A binder for this site has to cover exposed hydrophobic side chains on a set of helices while also accommodating the glutamines, threonines and charged residues among them. The target was a bacterial PEP-utilising enzyme mobile domain-containing protein, and the starting design was a helical minibinder of 64 residues.

Target sequence: MMTRELSKSPSERLRVPGCVVRFTTESGMMKIGHGEITSGKGCTGVLRVVQSIQDVLELMQGDLSETIVLTTSASATTLTPIFPKIKGIICTAGGPTSHLAIVAREFGLPCVMGSEIHYDGQLDGQRVSFNDEGEIFLASHE

Starting binder: SDADIFEGIFKYFIRLLQSGSSPDEAYREVKKLFDKKKDKFKSKRRYEILLEGFDELVEAIKNQ

Predicted complex (target, then binder):
């Protein structure tokens, strides 16, 4: 019938302030942080928050080939069992000389250290990426 | 791959525990297997790192 606003026509995305921003936000990547790339290059995957060895034990039960680990510890000790299987690491502490960074480099594993994350929502399970400049993004769609 | 080797060793450790071995007994058996596969890892450095990680994993299991 005549319900033009719901038709999804190309002209629907026009010139309305705020609405354009909404469509752009819904389809684009949102920067949520930054850090220092210390090994590898940027990558994209599914974020898993790891805070303990128990988290590592649980992760070892599944397929980690798309997994990017978020951790607050600059030590590799608890993470080494999964290093051969994961796609990358984001760490909110440390820098290029940290134990985690050195070990990640040995495995050629993309790694961002000293990351500042500015996001209030749930990150665990979300698709994220970081680029070669250490900028960290949340993907708005699968 | 190093992931496949490590996962196989970890699964063996879990099976030993499930069959009634103590954590210390299971660890001793698994360490023999780790040493036997030393040259199968991509580098000596990777072997050392993964062995250290396995030790930490075993200690966490023992303290549960």
């Amino acid at each position: 019938m005549m319900t033009r606003e719901l038709s999804k026509s190309p002209s629907e995305r026009l010139r309305v302030p705020g609405c354009v921003v909404r469509f752009t936000t819904e389809s684009g990547m949102m920067k949520i942080g930054h850090g220092e790339i210390t090994s590898g290059k940027g990558c994209t995957g599914v974020l898993r928050v790891v805070q303990s060895i128990q988290d590592v034990l649980e992760l070892m039960q599944g397929d980690l080939s798309e997994t990017i680990v978020l951790t607050t510890s600059a030590s590799a000790t608890t993470l080494t069992p999964i290093f051969p299987k994961i796609k990358g690491i984001i760490c909110t502490a440390g820098g290029p000389t940290s134990h985690l960074a050195i070990v990640a480099r040995e495995f050629g594993l993309p790694c961002v250290m000293g990351s500042e994350i500015h996001y209030d929502g749930q990150l665990d399970g979300q698709r994220v990426s970081f680029n070669d400049e250490g900028e960290i993004f949340l993907a708005s769609h699968e | 791959s190093d992931a496949d080797i490590f996962e196989g060793i970890f699964k063996y450790f879990i099976r030993l525990l499930q069959s009634g071995s103590s954590p210390d007994e299971a660890y001793r058996e698994v360490k023999k297997l780790f040493d036997k596969k030393k040259d199968k890892f991509k580098s000596k450095r990777r072997y050392e790192i993964l062995l250290e990680g396995f030790d930490e994993l075993v200690e966490a299991i023992k303290n549960q």

All structures and effects on binding were computed with a model, not measured. Each variant was built on the best design so far, the incumbent, and its changes were discarded unless it took over that role.

## Variant 1

The changes were F10Q, K36R and R46H. In the binder's first helix, Phe10 lay against target Leu57 and Met60; in the second, Lys36 had no lasting target contact; in the third, Arg46 touched target Phe107 and hydrogen-bonded to its backbone. This variant was predicted to bind more tightly than the start and became the incumbent.

Gln10 kept target Met60 and hydrogen-bonded to the backbone of Pro81, while His46 kept target Phe107 and bonded to the backbone of Glu106. The binder also shifted, bringing Ile14 onto target Gln61 and Arg45 into a salt bridge with target Glu106. Pairing with exposed backbone may have helped, though no single change can be credited.

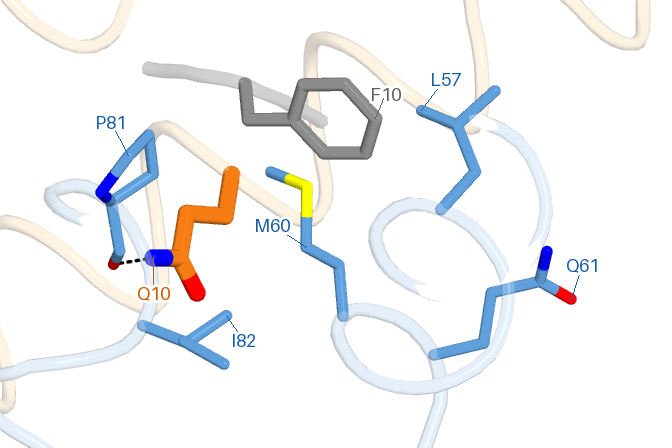
F10Q, with the old side chain in gray, the new one in orange and target residues including Met60 and Pro81 in blue. Each close-up shows one of several predicted models, with close polar atoms joined by dashes; the text goes by what most predictions agree on, which may be fewer bonds.

## Variant 2

Q10F and H46S replaced the residues bonded to the target backbone at Pro81 and Glu106. The modelled grip loosened greatly. Phe10 returned to target Leu57 and Met60, and Ser46 still touched target Phe107, but both hydrogen bonds disappeared. The restored hydrophobic contact apparently could not make up for them.

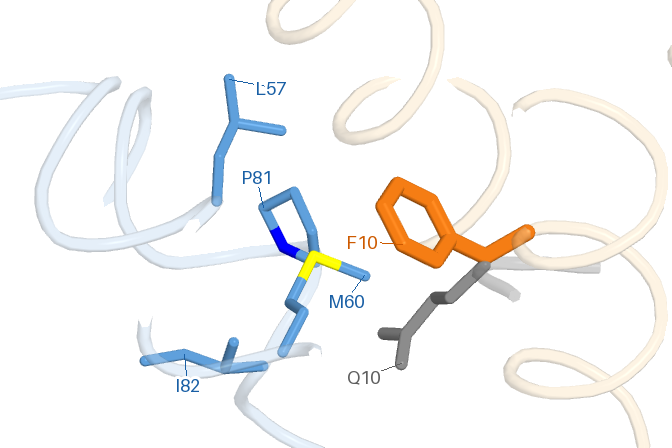
Q10F beside target Leu57, Met60 and Pro81.

## Variant 3

L50Q changed a third-helix leucine resting on target Pro84 and Phe107, and Q64A shortened the terminal residue touching target Ile53. The variant was expected to bind far less tightly than the incumbent. Gln50 kept both partners, reached target Pro81 and bonded to the backbone of Thr80, while Ala64 lost contact. Burying an amide in a nonpolar patch may have cost more than the bond repaid, although Q64A could also have contributed.

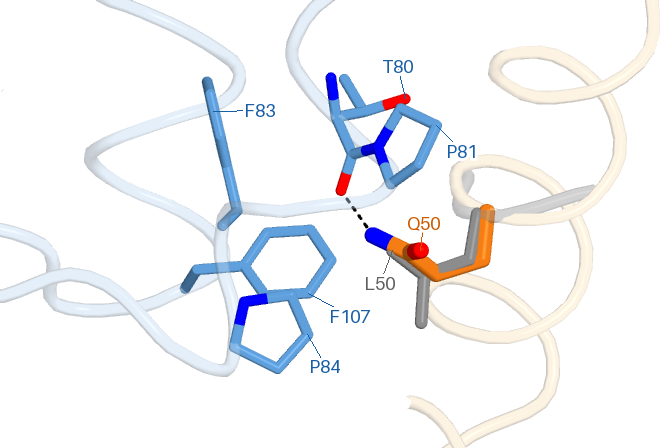
L50Q among target Thr80, Pro81, Pro84 and Phe107.

## Variant 4

E7W and F13Y altered the first helix, where Glu7 formed a salt bridge with target Lys85 and Phe13 grazed target Leu57. After these changes, predicted affinity fell sharply. Trp7 spread over target Met60, Leu64, Ile82, Pro84 and Lys85, while Tyr13 found no stable partner. Losing the salt bridge, along with the backbone bond from binder His46, plausibly outweighed the extra packing.

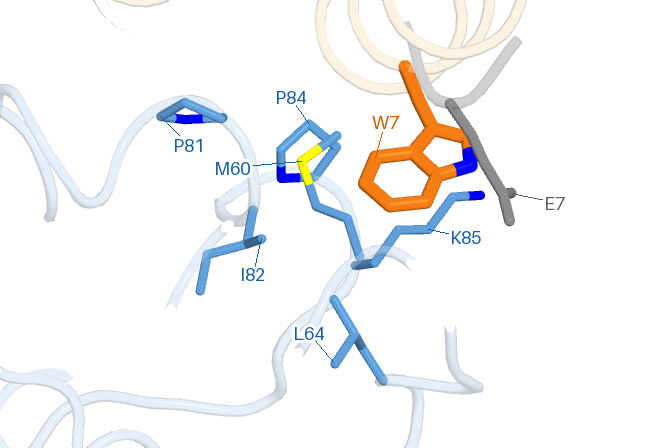
E7W near target Met60, Pro84 and Lys85.

## Variant 5

This variant combined I49A, G53S and Q64M. Binder Ile49 had leaned on target Glu106 and Phe107, Gly53 had skimmed target Thr77, Thr78, Thr80 and Pro81, and Gln64 had touched target Ile53. Binding was predicted to be much weaker. No reliable bound arrangement emerged, so lost packing at position 49 and crowding at 53 are only possible explanations.

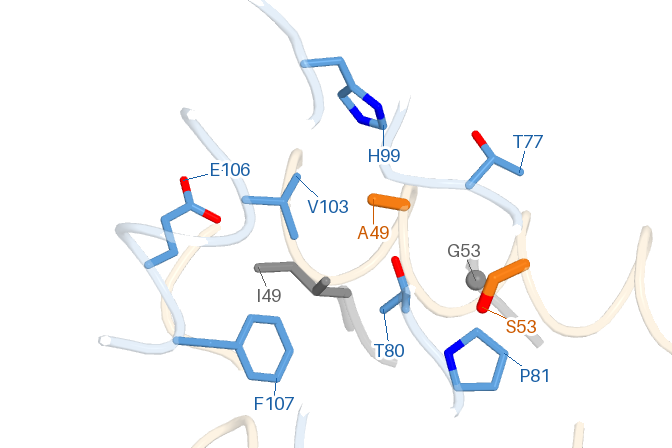
G53S and I49A with target Thr80, Pro81, Glu106 and Phe107.

## Variant 6

Q18K and F54M altered two marginal contacts: first-helix Gln18 brushed target Gln61, and third-helix Phe54 brushed target Met60 and Pro81. The computed grip tightened, and both changes were carried forward.

Lys18 hydrogen-bonded to target Gln61, and Met54 settled against target Met60 and Pro81. Lysine's reach and methionine's flexibility probably turned near misses into useful contacts, but their contributions were not separated.

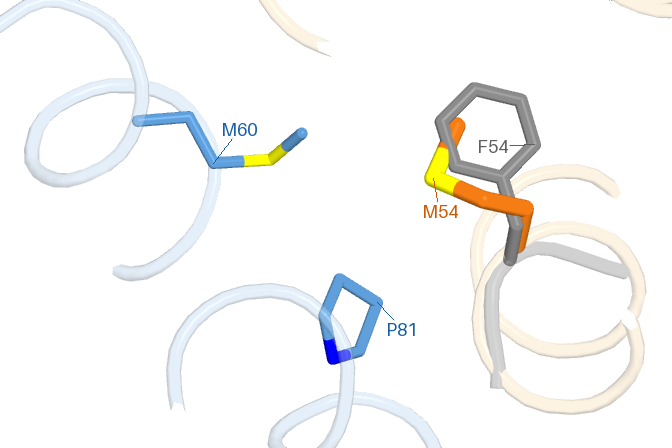
F54M beside target Met60 and Pro81.

## Variant 7

I61A trimmed a residue late in the third helix that covered target Leu57. The variant was expected to bind less tightly than the incumbent. Ala61 only grazed target Ile53, suggesting that a methyl group was too short to cover this end of the hydrophobic surface.

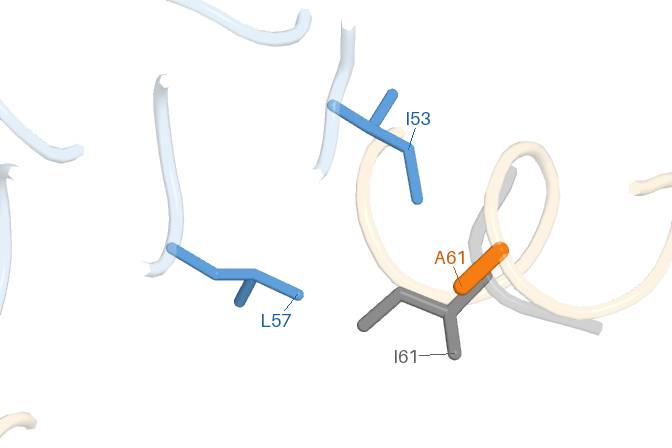
I61A beside target Ile53 and Leu57.

## Variant 8

L50F, E56Y and L57I all lay in the third helix. Leu50 had contacted target Pro84 and Phe107, Glu56 target Thr77, and binder Leu57 target Ile53 and Met60. The result was a large loss in predicted affinity, and the binder could not be placed with confidence. Two new rings and a β-branched side chain may have spoiled the helix's fit.

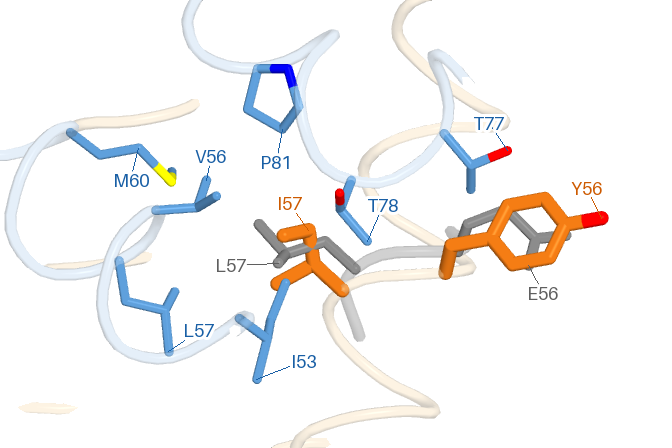
L57I and E56Y with target Ile53, Met60 and Thr77.

## Variant 9

H46Y replaced the histidine contacting target Phe107 and the Glu106 backbone, while M54F replaced the methionine on target Met60 and Pro81. This variant was predicted to bind far less tightly. Tyr46 kept target Phe107 but lacked the hydrogen bond, and Phe54 scarcely reached target Pro81. Either loss could have mattered.

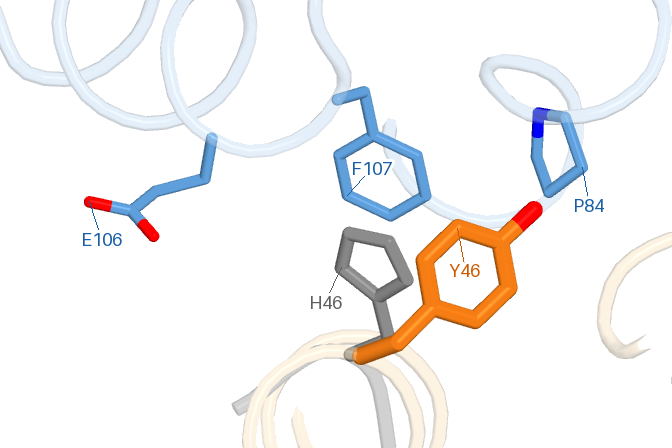
H46Y near target Pro84, Glu106 and Phe107.

## Variant 10

L50F and M54W enlarged binder Leu50, on target Pro84 and Phe107, and binder Met54, on target Met60 and Pro81. The modelled grip became much looser. Phe50 touched target Thr80, Pro81 and Pro84 but left Phe107, while Trp54 kept methionine's partners. The contacts alone hardly explain so large a drop, though rigid rings may have fitted poorly.

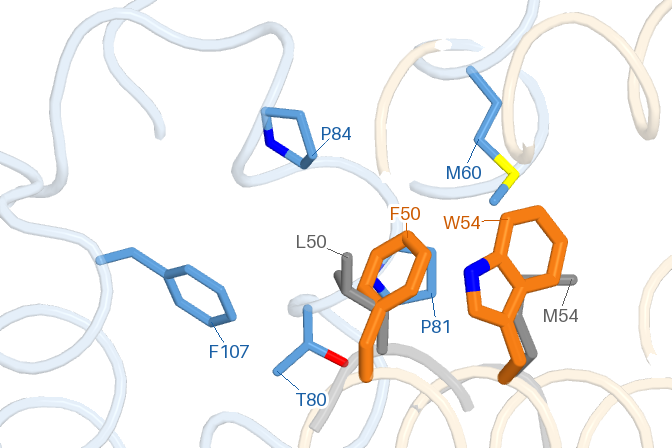
L50F and M54W with target Met60, Pro81, Pro84 and Phe107.

## Variant 11

L57W changed the binder leucine lying against target Ile53 and Met60. The variant was expected to bind more weakly than the incumbent. Trp57 reached target Ile53, Val56, Leu57, Thr78 and Pro81 and bonded to the Thr78 backbone. However, it left target Met60, and binder Ala60 lost target Ile53, so the indole perhaps gained its contacts at the expense of the surrounding fit.

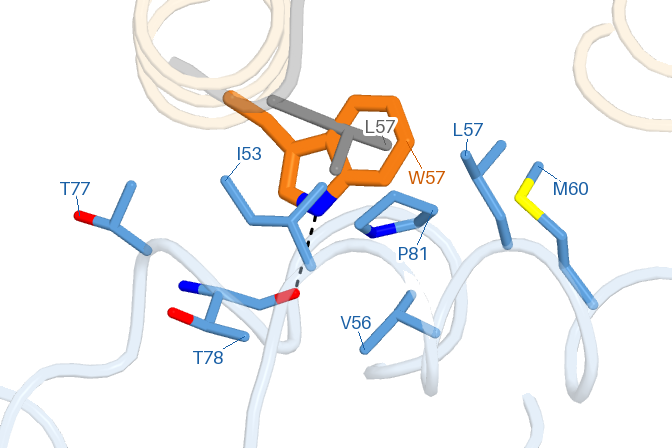
L57W among target Ile53, Met60, Thr78 and Pro81.

## Variant 12

F13Q replaced a ring lightly touching target Leu57 and Met60, and E56G removed a side chain resting on target Thr77. Afterwards, computed affinity dropped steeply, with no dependable complex to inspect. Glycine may have destabilised the third helix, or Phe13 may have supported the binder's own fold.

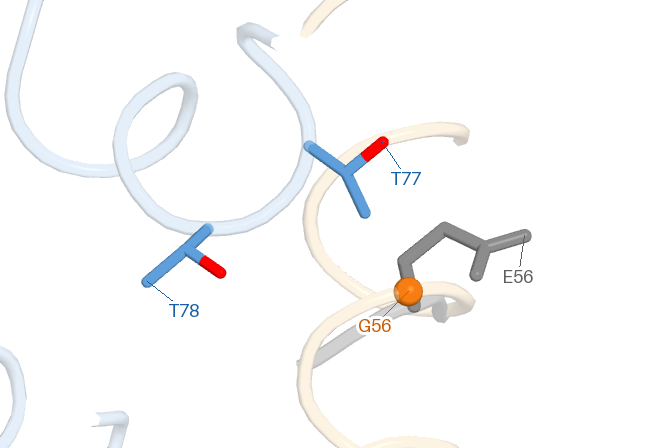
E56G beside target Thr77 and Thr78.

## Variant 13

The changes were F6P, L50V and G53P. First-helix Phe6 had sat on target Pro81, Leu50 on target Pro84 and Phe107, and Gly53 close to target Thr77, Thr80 and Pro81. This variant was predicted to bind far more weakly, and its placement was uncertain. Proline lacks the backbone NH used in helical hydrogen bonding, so distorted helices are a reasonable guess.

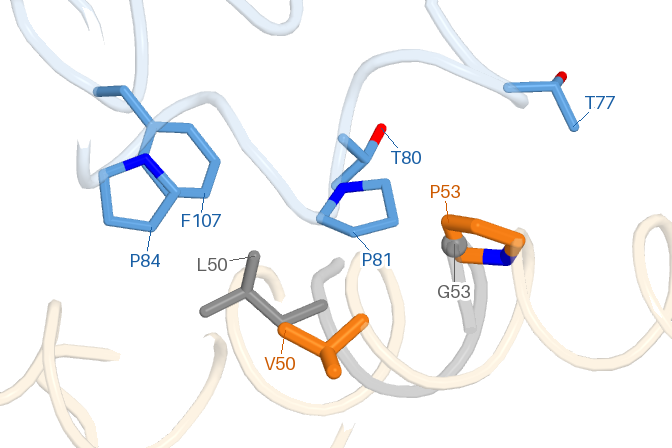
G53P and L50V with target Thr80, Pro81, Pro84 and Phe107.

## Variant 14

F13W, I14Y and R45Y introduced large aromatics. Binder Phe13 had grazed target Leu57 and Met60, Ile14 had met target Met60 and Gln61, and Arg45 had lain against target Glu106. The predicted grip weakened greatly. No trustworthy arrangement was found, leaving crowding and the loss of a positive charge near the glutamate as conjectures.

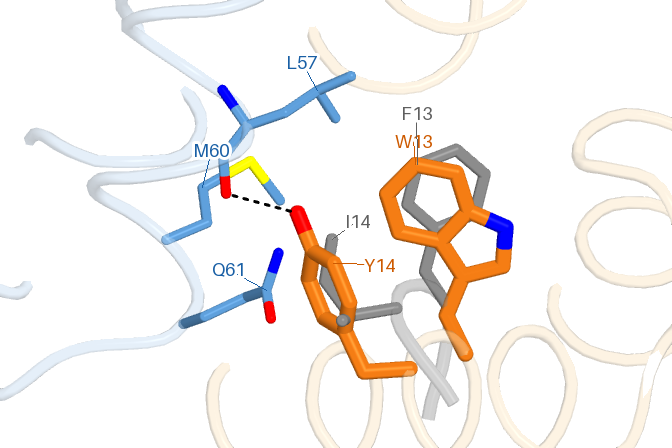
I14Y and F13W with target Leu57, Met60 and Gln61.

## Variant 15

H46F, L50F and E56L made the third helix greasier. His46 had engaged target Glu106 and Phe107, Leu50 target Pro84 and Phe107, and Glu56 target Thr77. The variant was expected to bind less tightly.

The binder moved, putting Phe46 on target Ile102, Val103 and Glu106, Phe50 on target Thr80, Val103 and Phe107, and Leu56 on target Ile53 and Thr77. Binder Gln10 and Ile14 lost target Met60, and binder Asp2 approached the like-charged target Glu106, which probably offset the new contacts.

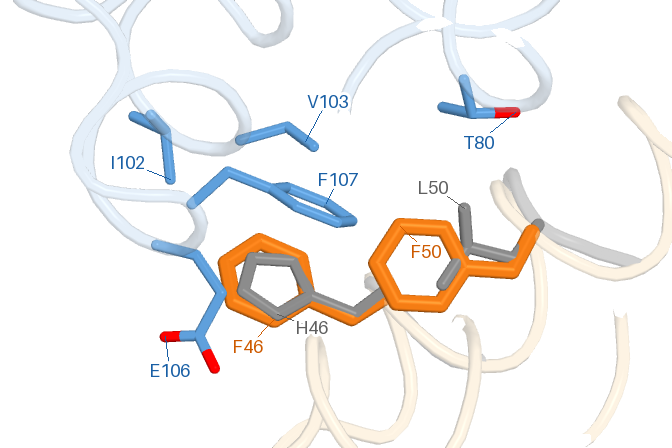
L50F and H46F near target Val103, Glu106 and Phe107, with the old binder overlaid on the new pose.

## Variant 16

F6Y, I14S and G53N added polar groups. Binder Phe6 had contacted target Pro81, Ile14 target Met60 and Gln61, and Gly53, only faintly, target Thr77, Thr80 and Pro81. A large loss of predicted affinity followed, without a convincing bound structure. Asparagine may have lacked room, and serine would offer less packing than isoleucine.

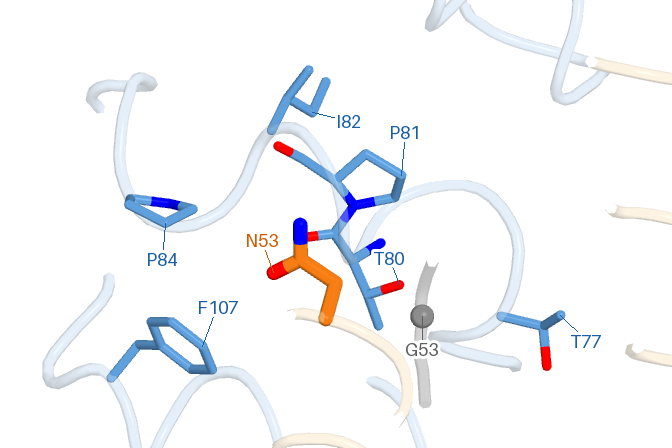
G53N near target Thr77, Thr80 and Pro81.

## Variant 17

L50M, G53K and L57F ran along one face of the third helix. The old residues had respectively covered target Pro84 and Phe107, skimmed Thr77, Thr80 and Pro81, and met Ile53 and Met60. This variant was computed to bind far less tightly, and its position remained unresolved. As with the other replacements of binder Gly53, crowding was plausible but unproven.

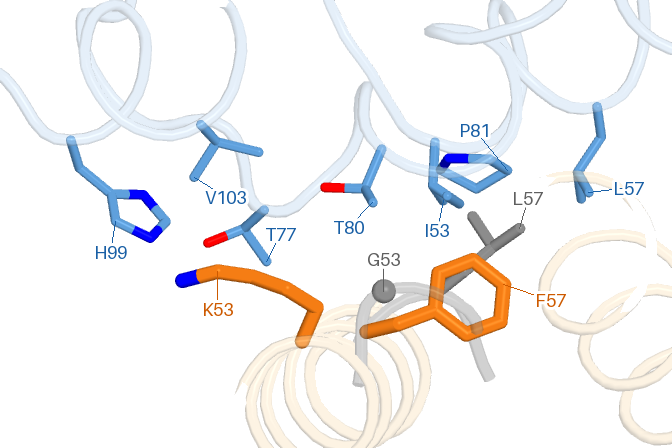
L57F and G53K with target Ile53, Thr77, Thr80 and Pro81.

## Variant 18

F6M alone replaced the first-helix ring on target Pro81. The modelled grip tightened greatly, and this variant became the incumbent.

Met6 kept the same partner, and the gains appeared nearby: binder Asp2 reached target Pro84, binder Ala3 met target Lys85, and binder Gln10 hydrogen-bonded to that lysine. A slimmer, flexible side chain probably let the first helix seat better.

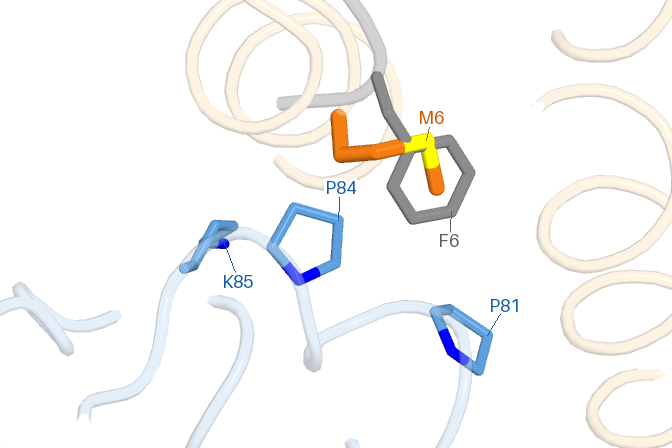
F6M beside target Pro81, Pro84 and Lys85.

## Variant 19

L50D changed the leucine nestled against target Pro81, Pro84 and Phe107. After this change, predicted affinity fell far below the incumbent's. There was no reliable complex, but the likely cause was the cost of stripping water from a carboxylate in a nonpolar patch.

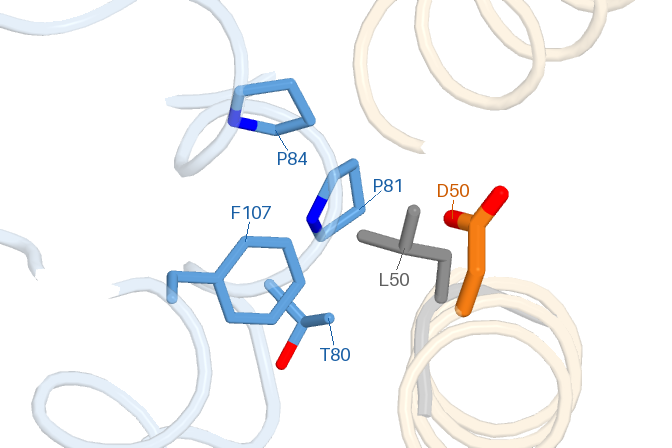
L50D with target Pro81, Pro84 and Phe107.

## The final design

The best design was variant 18, carrying F6M, F10Q, Q18K, K36R, R46H and F54M. It was predicted to bind far better than the start, with a confidently modelled interface.

Final binder: SDADIMEGIQKYFIRLLKSGSSPDEAYREVKKLFDRKKDKFKSKRHYEILLEGMDELVEAIKNQ

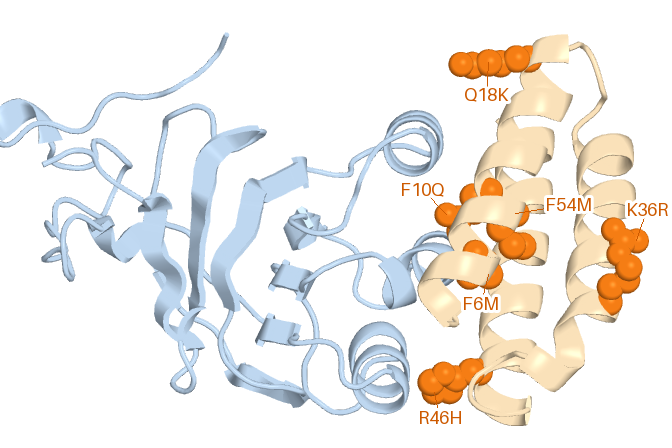
The final complex, with the target in pale blue, the binder in pale orange and side chains that differ from the start as orange spheres.

The predictions favor a nonaromatic hydrophobic centre: binder Met6 and Met54 on target Pro81, Leu50 on target Pro81, Pro84 and Phe107, and binder Ile14, Leu57 and Ile61 across target Ile53, Leu57 and Met60. Single changes support the choices at positions 6, 50, 57 and 61, while the other preferences rest on combined changes.

Around that centre, they favor polar residues with definite partners: Gln10 and His46 bonding to the target backbone at Pro81 and Glu106, Glu7 pairing with target Lys85, and Lys18 reaching target Gln61. They also favor keeping binder Ile49, Gly53 and Glu56. The things to avoid appear to be charge or polarity at position 50, a short side chain at 61, helix-breaking substitutions, and bulky rings at 50, 54 or 57, even when those rings touch more of the target.